User: The target is a Mor transcription activator domain-containing protein from Eikenella: MVDKYNELASAIFDAWVRLLVDKGLSEEEAEKLSEEAVDCILDTFSGENIYIPRNISARAAARNRKIYDEFTGYNHDELARKYQITRQRLYGIIRQVRGQILAEKQADLFGTPEQ

The starting binder is: SSEREERRERALEALRDLFEEFMRQLQQQREEARENGDEQLERQAQRAIKMASALLGLYEALARAEGEEERKEVLEEFRRMISRMRRFVRSQ

Structure prediction before any mutation:
């Protein structure tokens, strides 16, 4: 069902299903509720002039990488204010990007030669 | 257990990333509609912002819920919100 939706819809469906199953719903019921949530979001934009970029995941990743690149270790409050996020969220983003960079480096060690 | 918790945390962070960018795009469109005097589009964007915020809030509330009673309460609120949203969409 959801695998034909855009990135946002797919991420919402997967996150809700996993959480609902973890909280005790059957997989069938969790999928049904998650589908209803996704459908409500998509229907809100259907027939509307509201635009949702197809590259929303790439935009989010670029923002997180920019936050990481600007982080000096000492400018927590400045970045939190600039990007309108909490310090807790800021630390989470930094940790998330750091993990992505490590994964990229490990892939390079086992990947094909760069061309 | 530990591996399962890590997957859950990654899923939550990914969802927040997408919702934050999604809401930023909606806010930008709302501001553009306001500047252009397009009241219908401004209201549509504001409704979408409220909807996205409410869904993320319910997700986070469920993730933090402890014990069966609190989980049941959050799940019932989820179902009610979905019902309200579906009726709202169908009536536009």
């Amino acid at each position: 069902m959801v695998d034909k939706y855009n990135e946002l819809a797919s991420a919402i469906f997967d996150a809700w299903v996993r959480l609902l199953v973890d909280k005790g719903l059957s997989e069938e019921e969790a999928e049904k509720l998650s589908e209803e949530a996704v459908d409500c979001i998509l229907d809100t934009f259907s027939g509307e002039n509201i635009y949702i970029p197809r590259n929303i995941s790439a935009r989010a990743a670029a923002r997180n990488r920019k936050i990481y690149d600007e982080f000096t270790g000492y400018n927590h409050d400045e970045l939190a204010r600039k990007y309108q996020i909490t310090r807790q969220r800021l630390y989470g983003i930094i940790r998330q990007v750091r993990g992505q960079i490590l994964a990229e480096k490990q892939a390079d060690l086992f990947g094909t030669p760069e061309q | 257990s530990s591996e399962r918790e890590e997957r859950r945390e990654r899923a939550l962070e990914a969802l927040r990333d997408l919702f934050e960018e999604f809401m930023r795009q909606l806010q930008q469109q709302r501001e553009e509609a306001r500047e252009n005097g397009d009241e219908q589009l401004e209201r549509q964007a504001q409704r979408a912002i409220k909807m996205a915020s409410a869904l993320l809030g319910l997700y986070e509330a469920l993730a933090r819920a402890e014990g069966e009673e609190e989980r049941k309460e959050v799940l019932e609120e989820f179902r009610r919100m979905i019902s309200r949203m579906r009726r709202f969409v169908r009536s536009q």

What is the site like?

Model: The binder's three helices meet a largely hydrophobic surface including target L8, I12, W16, L19, A37, I41 and F45, bordered by charged residues. Nothing here is assayed; a model predicts every structure and every effect on binding.

User: Each mutant changes the baseline, the best binder so far. Tell me what A45R, L55F and L75Q do to affinity.

Model: They lower predicted affinity. Binder A45, L55 and L75 originally touch target I50, I41 and L25, respectively. Added bulk or polarity may suit these greasy spots poorly, but the mutant's placement is uncertain.

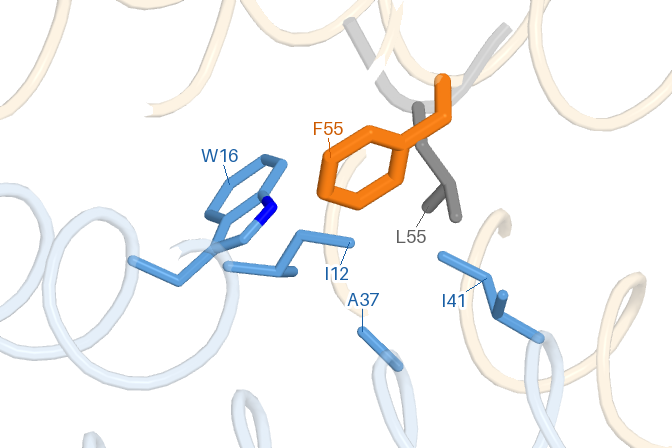
L55F overlaid on the baseline pose near target W16 and I41, with the old side chain gray, the new orange and target residues blue. In every panel, a dashed line is a polar contact in that particular model; the text goes by what most predictions agree on, which may be fewer bonds.

User: Classify the effect of E21P, Y59L and F78L on binding.

Model: Decreased, the model predicts. Binder Y59 and F78 both meet target W16, and leucines offer less surface. Without a reliable pose, that explanation is tentative.

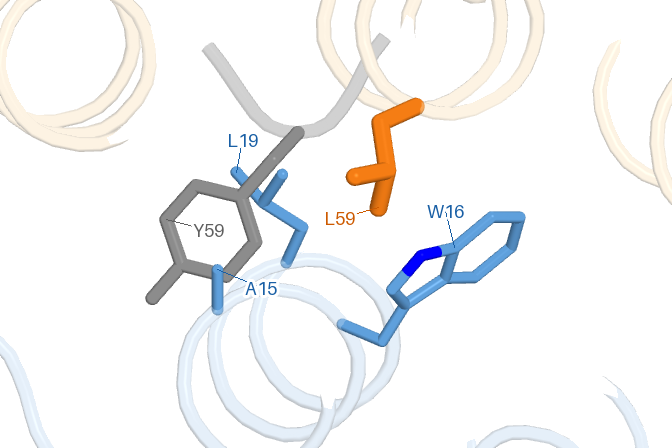
Y59L beside target A15, W16 and L19.

User: Rate Q44R, R71T and F78L: helps, hurts or neutral?

Model: The set is predicted to help, and becomes the baseline. In a shifted pose, binder R44 hydrogen-bonds to the target's T44 backbone. Binder T71 touches target K23 without arginine's like charge, plausibly easing repulsion. Binder L78 only grazes the target.

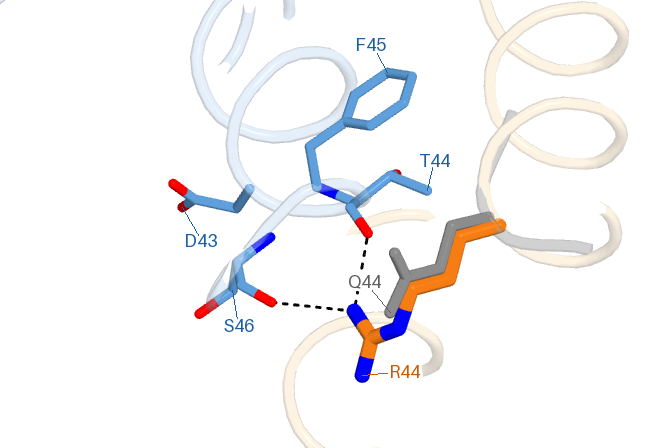
Q44R near target T44 and F45, with the old binder overlaid on the new pose.

User: True or false: L18V, E21P and I82V weaken binding.

Model: False, predicted binding strengthens, and all three carry forward. Binder V18 keeps target A11 and I12, P21 moves from target I56 to L8, and V82 keeps isoleucine's partners. Compact hydrophobics seem to fit. With E21P and F78L now both accepted, suspicion for the earlier loss falls on Y59L.

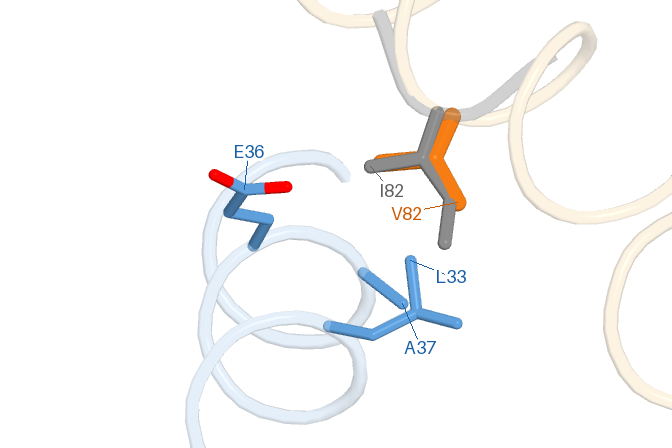
I82V beside target L33, E36 and A37.

User: What do F22Y, A48D and Y59F do to affinity?

Model: They lower it sharply in the prediction, leaving no dependable pose. Y59F removes the hydroxyl bonding to target S34. The others put polar groups against hydrophobic target residues, F22Y near L8 and I12, A48D near F45, which is probably costly.

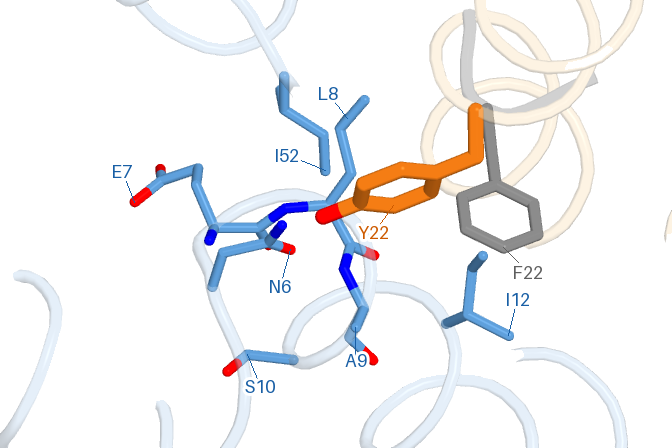
F22Y overlaid on the baseline pose near target L8, I12 and I52.

User: Classify A11H, F22L and Q29G.

Model: Predicted binding is essentially unchanged, so the baseline stays. Binder L22 keeps target L8 and I12 but loses I41, L42 and I50, and G29 loses a backbone hydrogen bond to target Y51. Binder H11 gains a hydrogen bond to target D22, perhaps compensating.

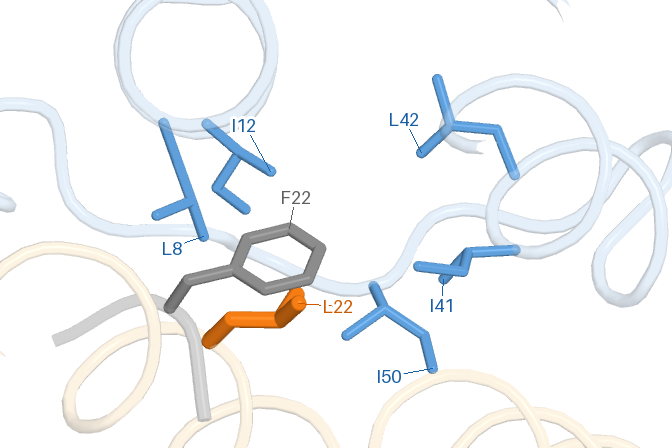
F22L among target L8, I12 and I41.

User: How do F19I, Q25V and L55W rate?

Model: They are predicted to hurt badly. Binder I19 loses target W16, and V25 cannot make glutamine's hydrogen bond to target Y51. Binder W55 keeps leucine's partners, though its bulk may drive the accompanying pose shift.

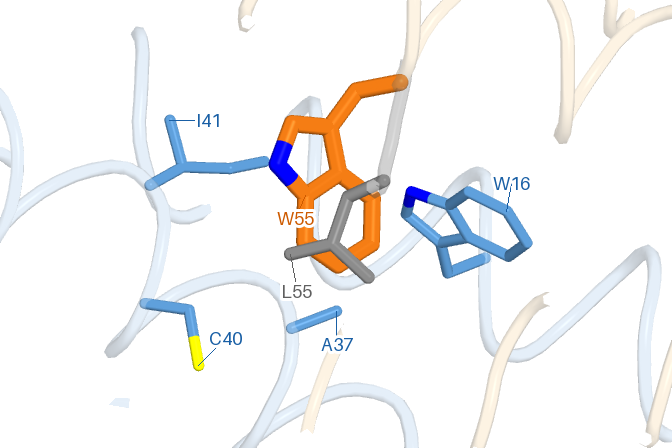
L55W beside target W16, A37 and I41.

User: True or false: D17G, L41A and A52E make a weaker binder.

Model: True, far weaker by prediction, with no trustworthy pose. A52E puts charge against hydrophobic target I41, L41A shortens a side chain touching target F45, and glycine may loosen the binder's first helix.

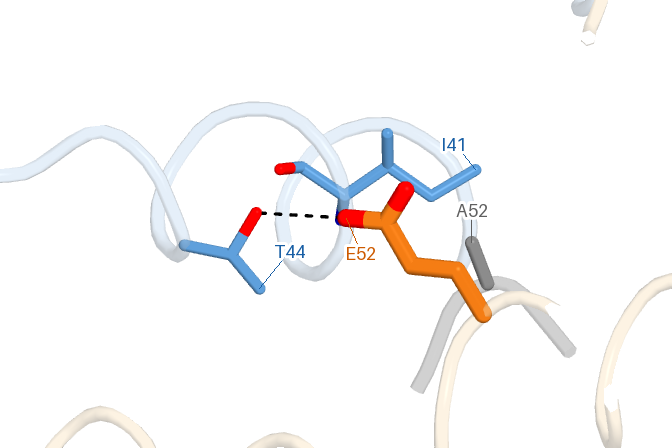
A52E beside target I41 and T44.

User: Tell me what L26F, Y59K and L75M do to affinity.

Model: Predicted affinity drops steeply. Binder L26 touches target F45 and I50, where phenylalanine might crowd, and Y59K trades a ring against target W16 for a charged chain. The mutant's own contacts are unresolved.

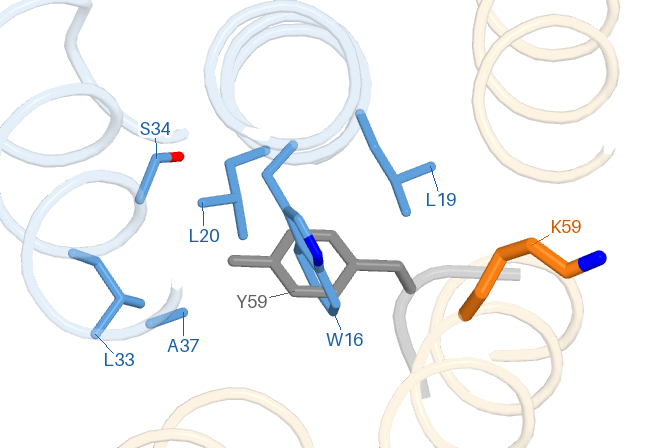
Y59K near target W16, L20 and S34.

User: Classify V18I, A63N and R86H.

Model: Modelled binding is greatly decreased. The pose shifts, binder I18 swaps target I12 for L8, and N63 sets a polar amide against target L19. Binder H86 loses arginine's salt bridge to target E36.

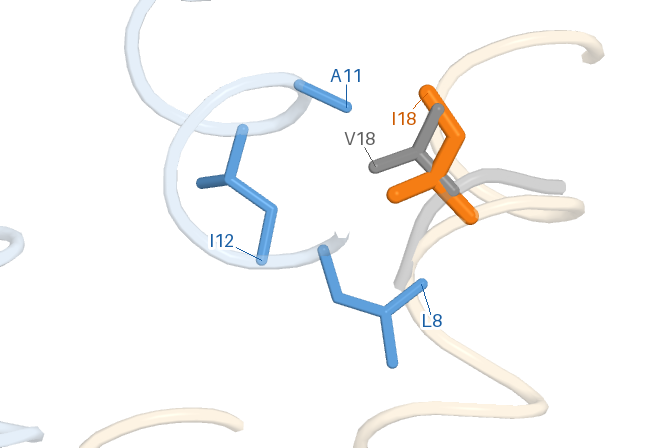
V18I near target L8, A11 and I12, with the old binder overlaid on the new pose.

User: Rate R44L, L62W and V82L.

Model: They hurt predicted binding severely. Binder L44 cannot form arginine's hydrogen bonds to target T44 and S46, and L82 loses target L33. Binder W62 reaches further, to target L20 and L25, but that does not rescue the mutant.

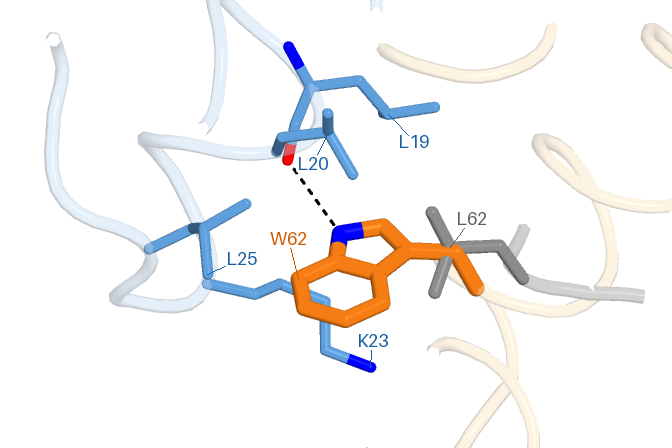
L62W among target L19, L20, K23 and L25.

User: True or false: D17H, E20S and L26E weaken binding.

Model: True, and the predicted loss is large. Binder positions 17 and 20 make no lasting contact before or after. L26E gives up target F45 and I50 as the pose shifts, making that lost hydrophobic contact the likeliest cause.

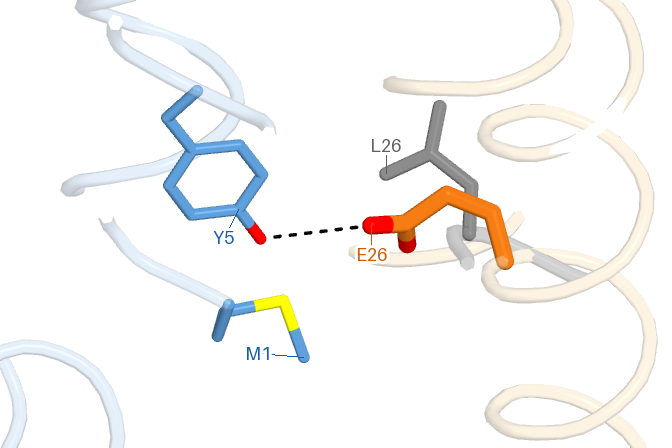
L26E near target M1 and Y5, with the old binder overlaid on the new pose.

User: What happens to affinity with F22A, R47N and L75F?

Model: It is predicted to plunge. Alanine probably leaves a gap where binder F22 meets target L8, I12 and I41, though no convincing pose emerges to show it.

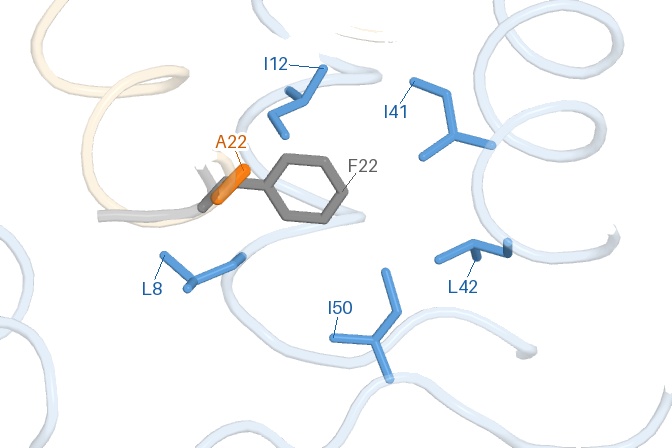
F22A overlaid on the baseline pose near target L8, I12 and I41.

User: Classify F22L, A45L and R86K.

Model: Strongly decreased, by prediction. Binder K86 preserves the salt bridge to target E36, but L22 only brushes target I12, and L45 only skims target F45. F22L appeared in a neutral mutant, so its accompanying mutations seem to matter.

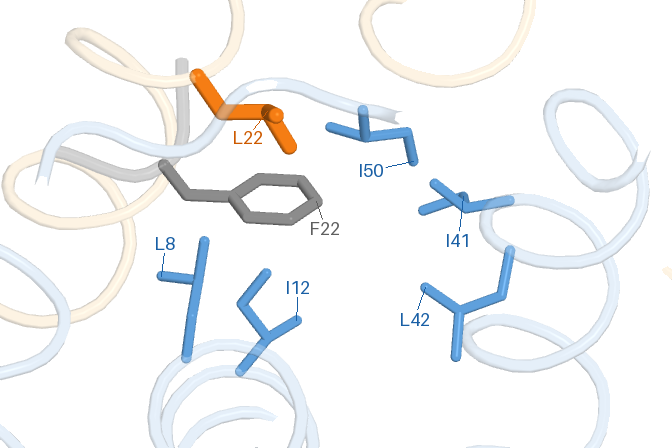
F22L near target L8, I12 and I50.

User: Rate D17E, A45L and Y59L.

Model: They are expected to hurt considerably. The pose shifts, and binder L45 moves from target F45 to I50. Binder L59 keeps target W16 but loses the hydrogen bond to S34, while F22 loses target I12 and I41.

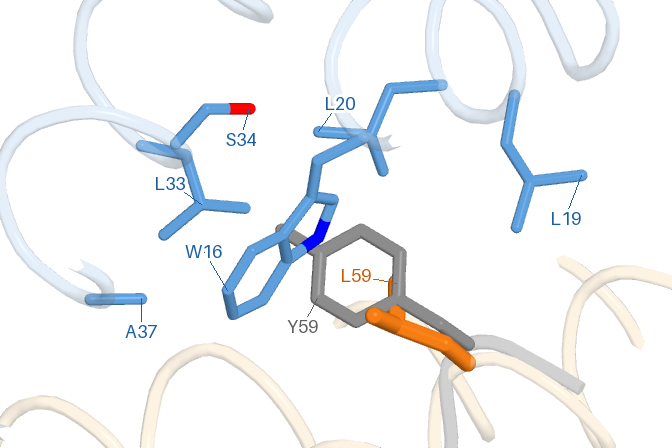
Y59L near target W16, L19 and S34.

User: True or false: Q25F makes a weaker binder.

Model: False, it is predicted to bind more strongly, and becomes the baseline. Binder position 25 gives up its hydrogen bond to target Y51 and, in a shifted pose, lies against target M1, K4, Y5 and L8. The ring plausibly buries more hydrophobic surface there.

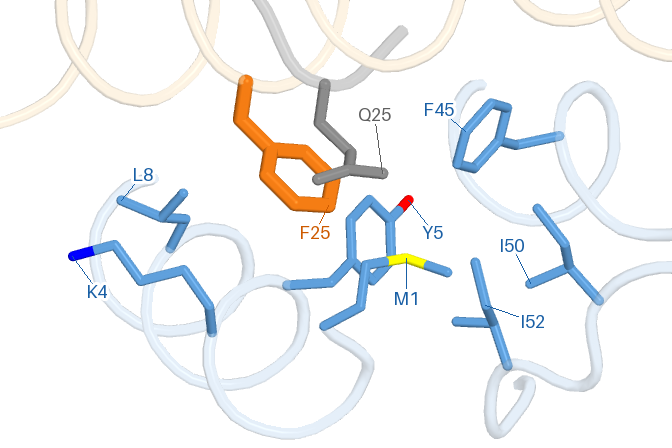
Q25F near target M1, K4, Y5 and L8.

User: Tell me what A48S does to affinity.

Model: It lowers predicted affinity. Alanine lightly touches target I41, T44 and F45; serine hydrogen-bonds to the backbone of I41 and F45. Those bonds may not repay the cost of burying a hydroxyl, and binder L41 and M51 lose target I50 and T44, respectively.

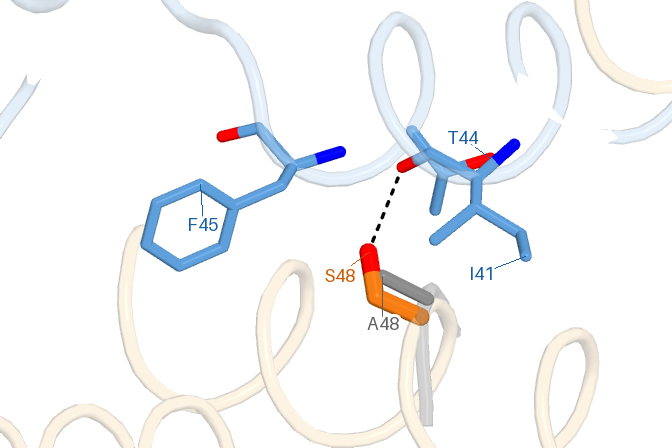
A48S beside target I41, T44 and F45.

User: Classify R47V, Y59L and M85N.

Model: Heavily decreased in the model. As the pose shifts, binder L59 keeps target W16 but loses A15 and L19. Binder V47 scarcely reaches target T44, and N85 brings a polar group to target C40.

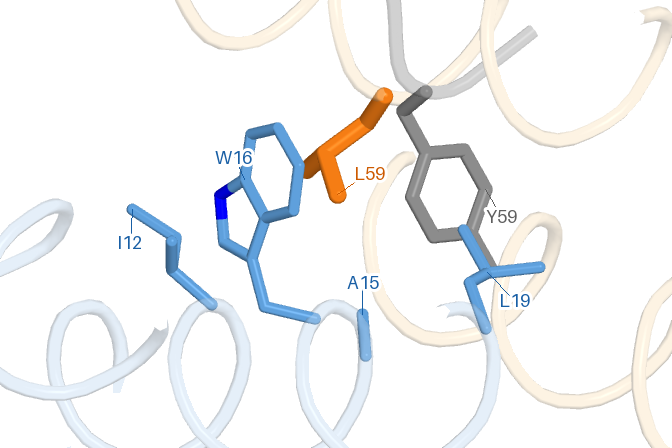
Y59L near target A15, W16 and L19.

User: Rate F19Y, F25L and L75E.

Model: They do major harm to predicted binding. Binder Y19 hydrogen-bonds to target W16 instead of making hydrophobic contact, L25 loses target M1, and E75 puts charge against target L25. Any of these could contribute.

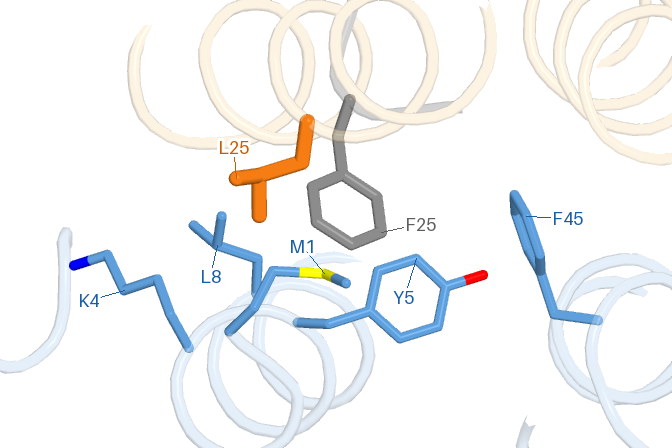
F25L near target M1, K4, Y5 and L8.

User: Which design is best overall?

Model: The one carrying L18V, E21P, Q25F, Q44R, R71T, F78L and I82V, predicted to bind far better than the start through a confidently modelled interface: SSEREERRERALEALRDVFEPFMRFLQQQREEARENGDEQLERRAQRAIKMASALLGLYEALARAEGEEETKEVLEELRRMVSRMRRFVRSQ

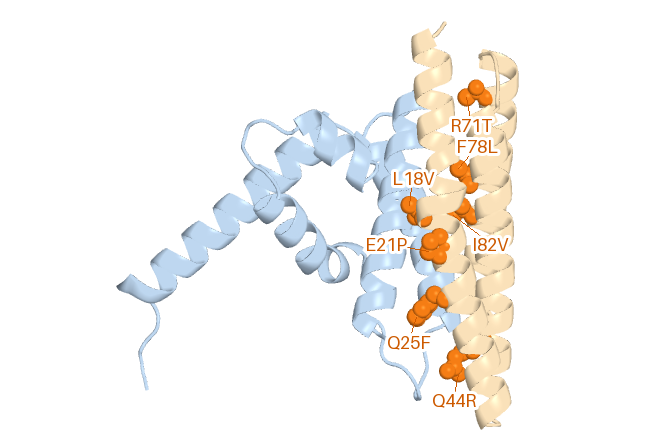
The final complex, with the target pale blue, the binder pale orange and mutated side chains as orange spheres.

User: What does this target want from a binder?

Model: The predictions favor a hydrophobic face: binder F19, F22 and F25 over the target's first helix from M1 to W16, L55 against target I41, Y59 against target W16 and L19, and L75 against target L25. Compact side chains suit binder positions 18, 45, 48 and 82. At the rim, they favor binder R44 bonding to target backbone, a positive charge at 86 for target E36, and uncharged T71 beside target K23.

They disfavor replacing binder Y59 or L75, enlarging binder A45 or L55, and adding polar groups to the hydrophobic face, even ones that form hydrogen bonds. Only Q25F and A48S appear alone, so the other preferences are inferred from grouped mutations.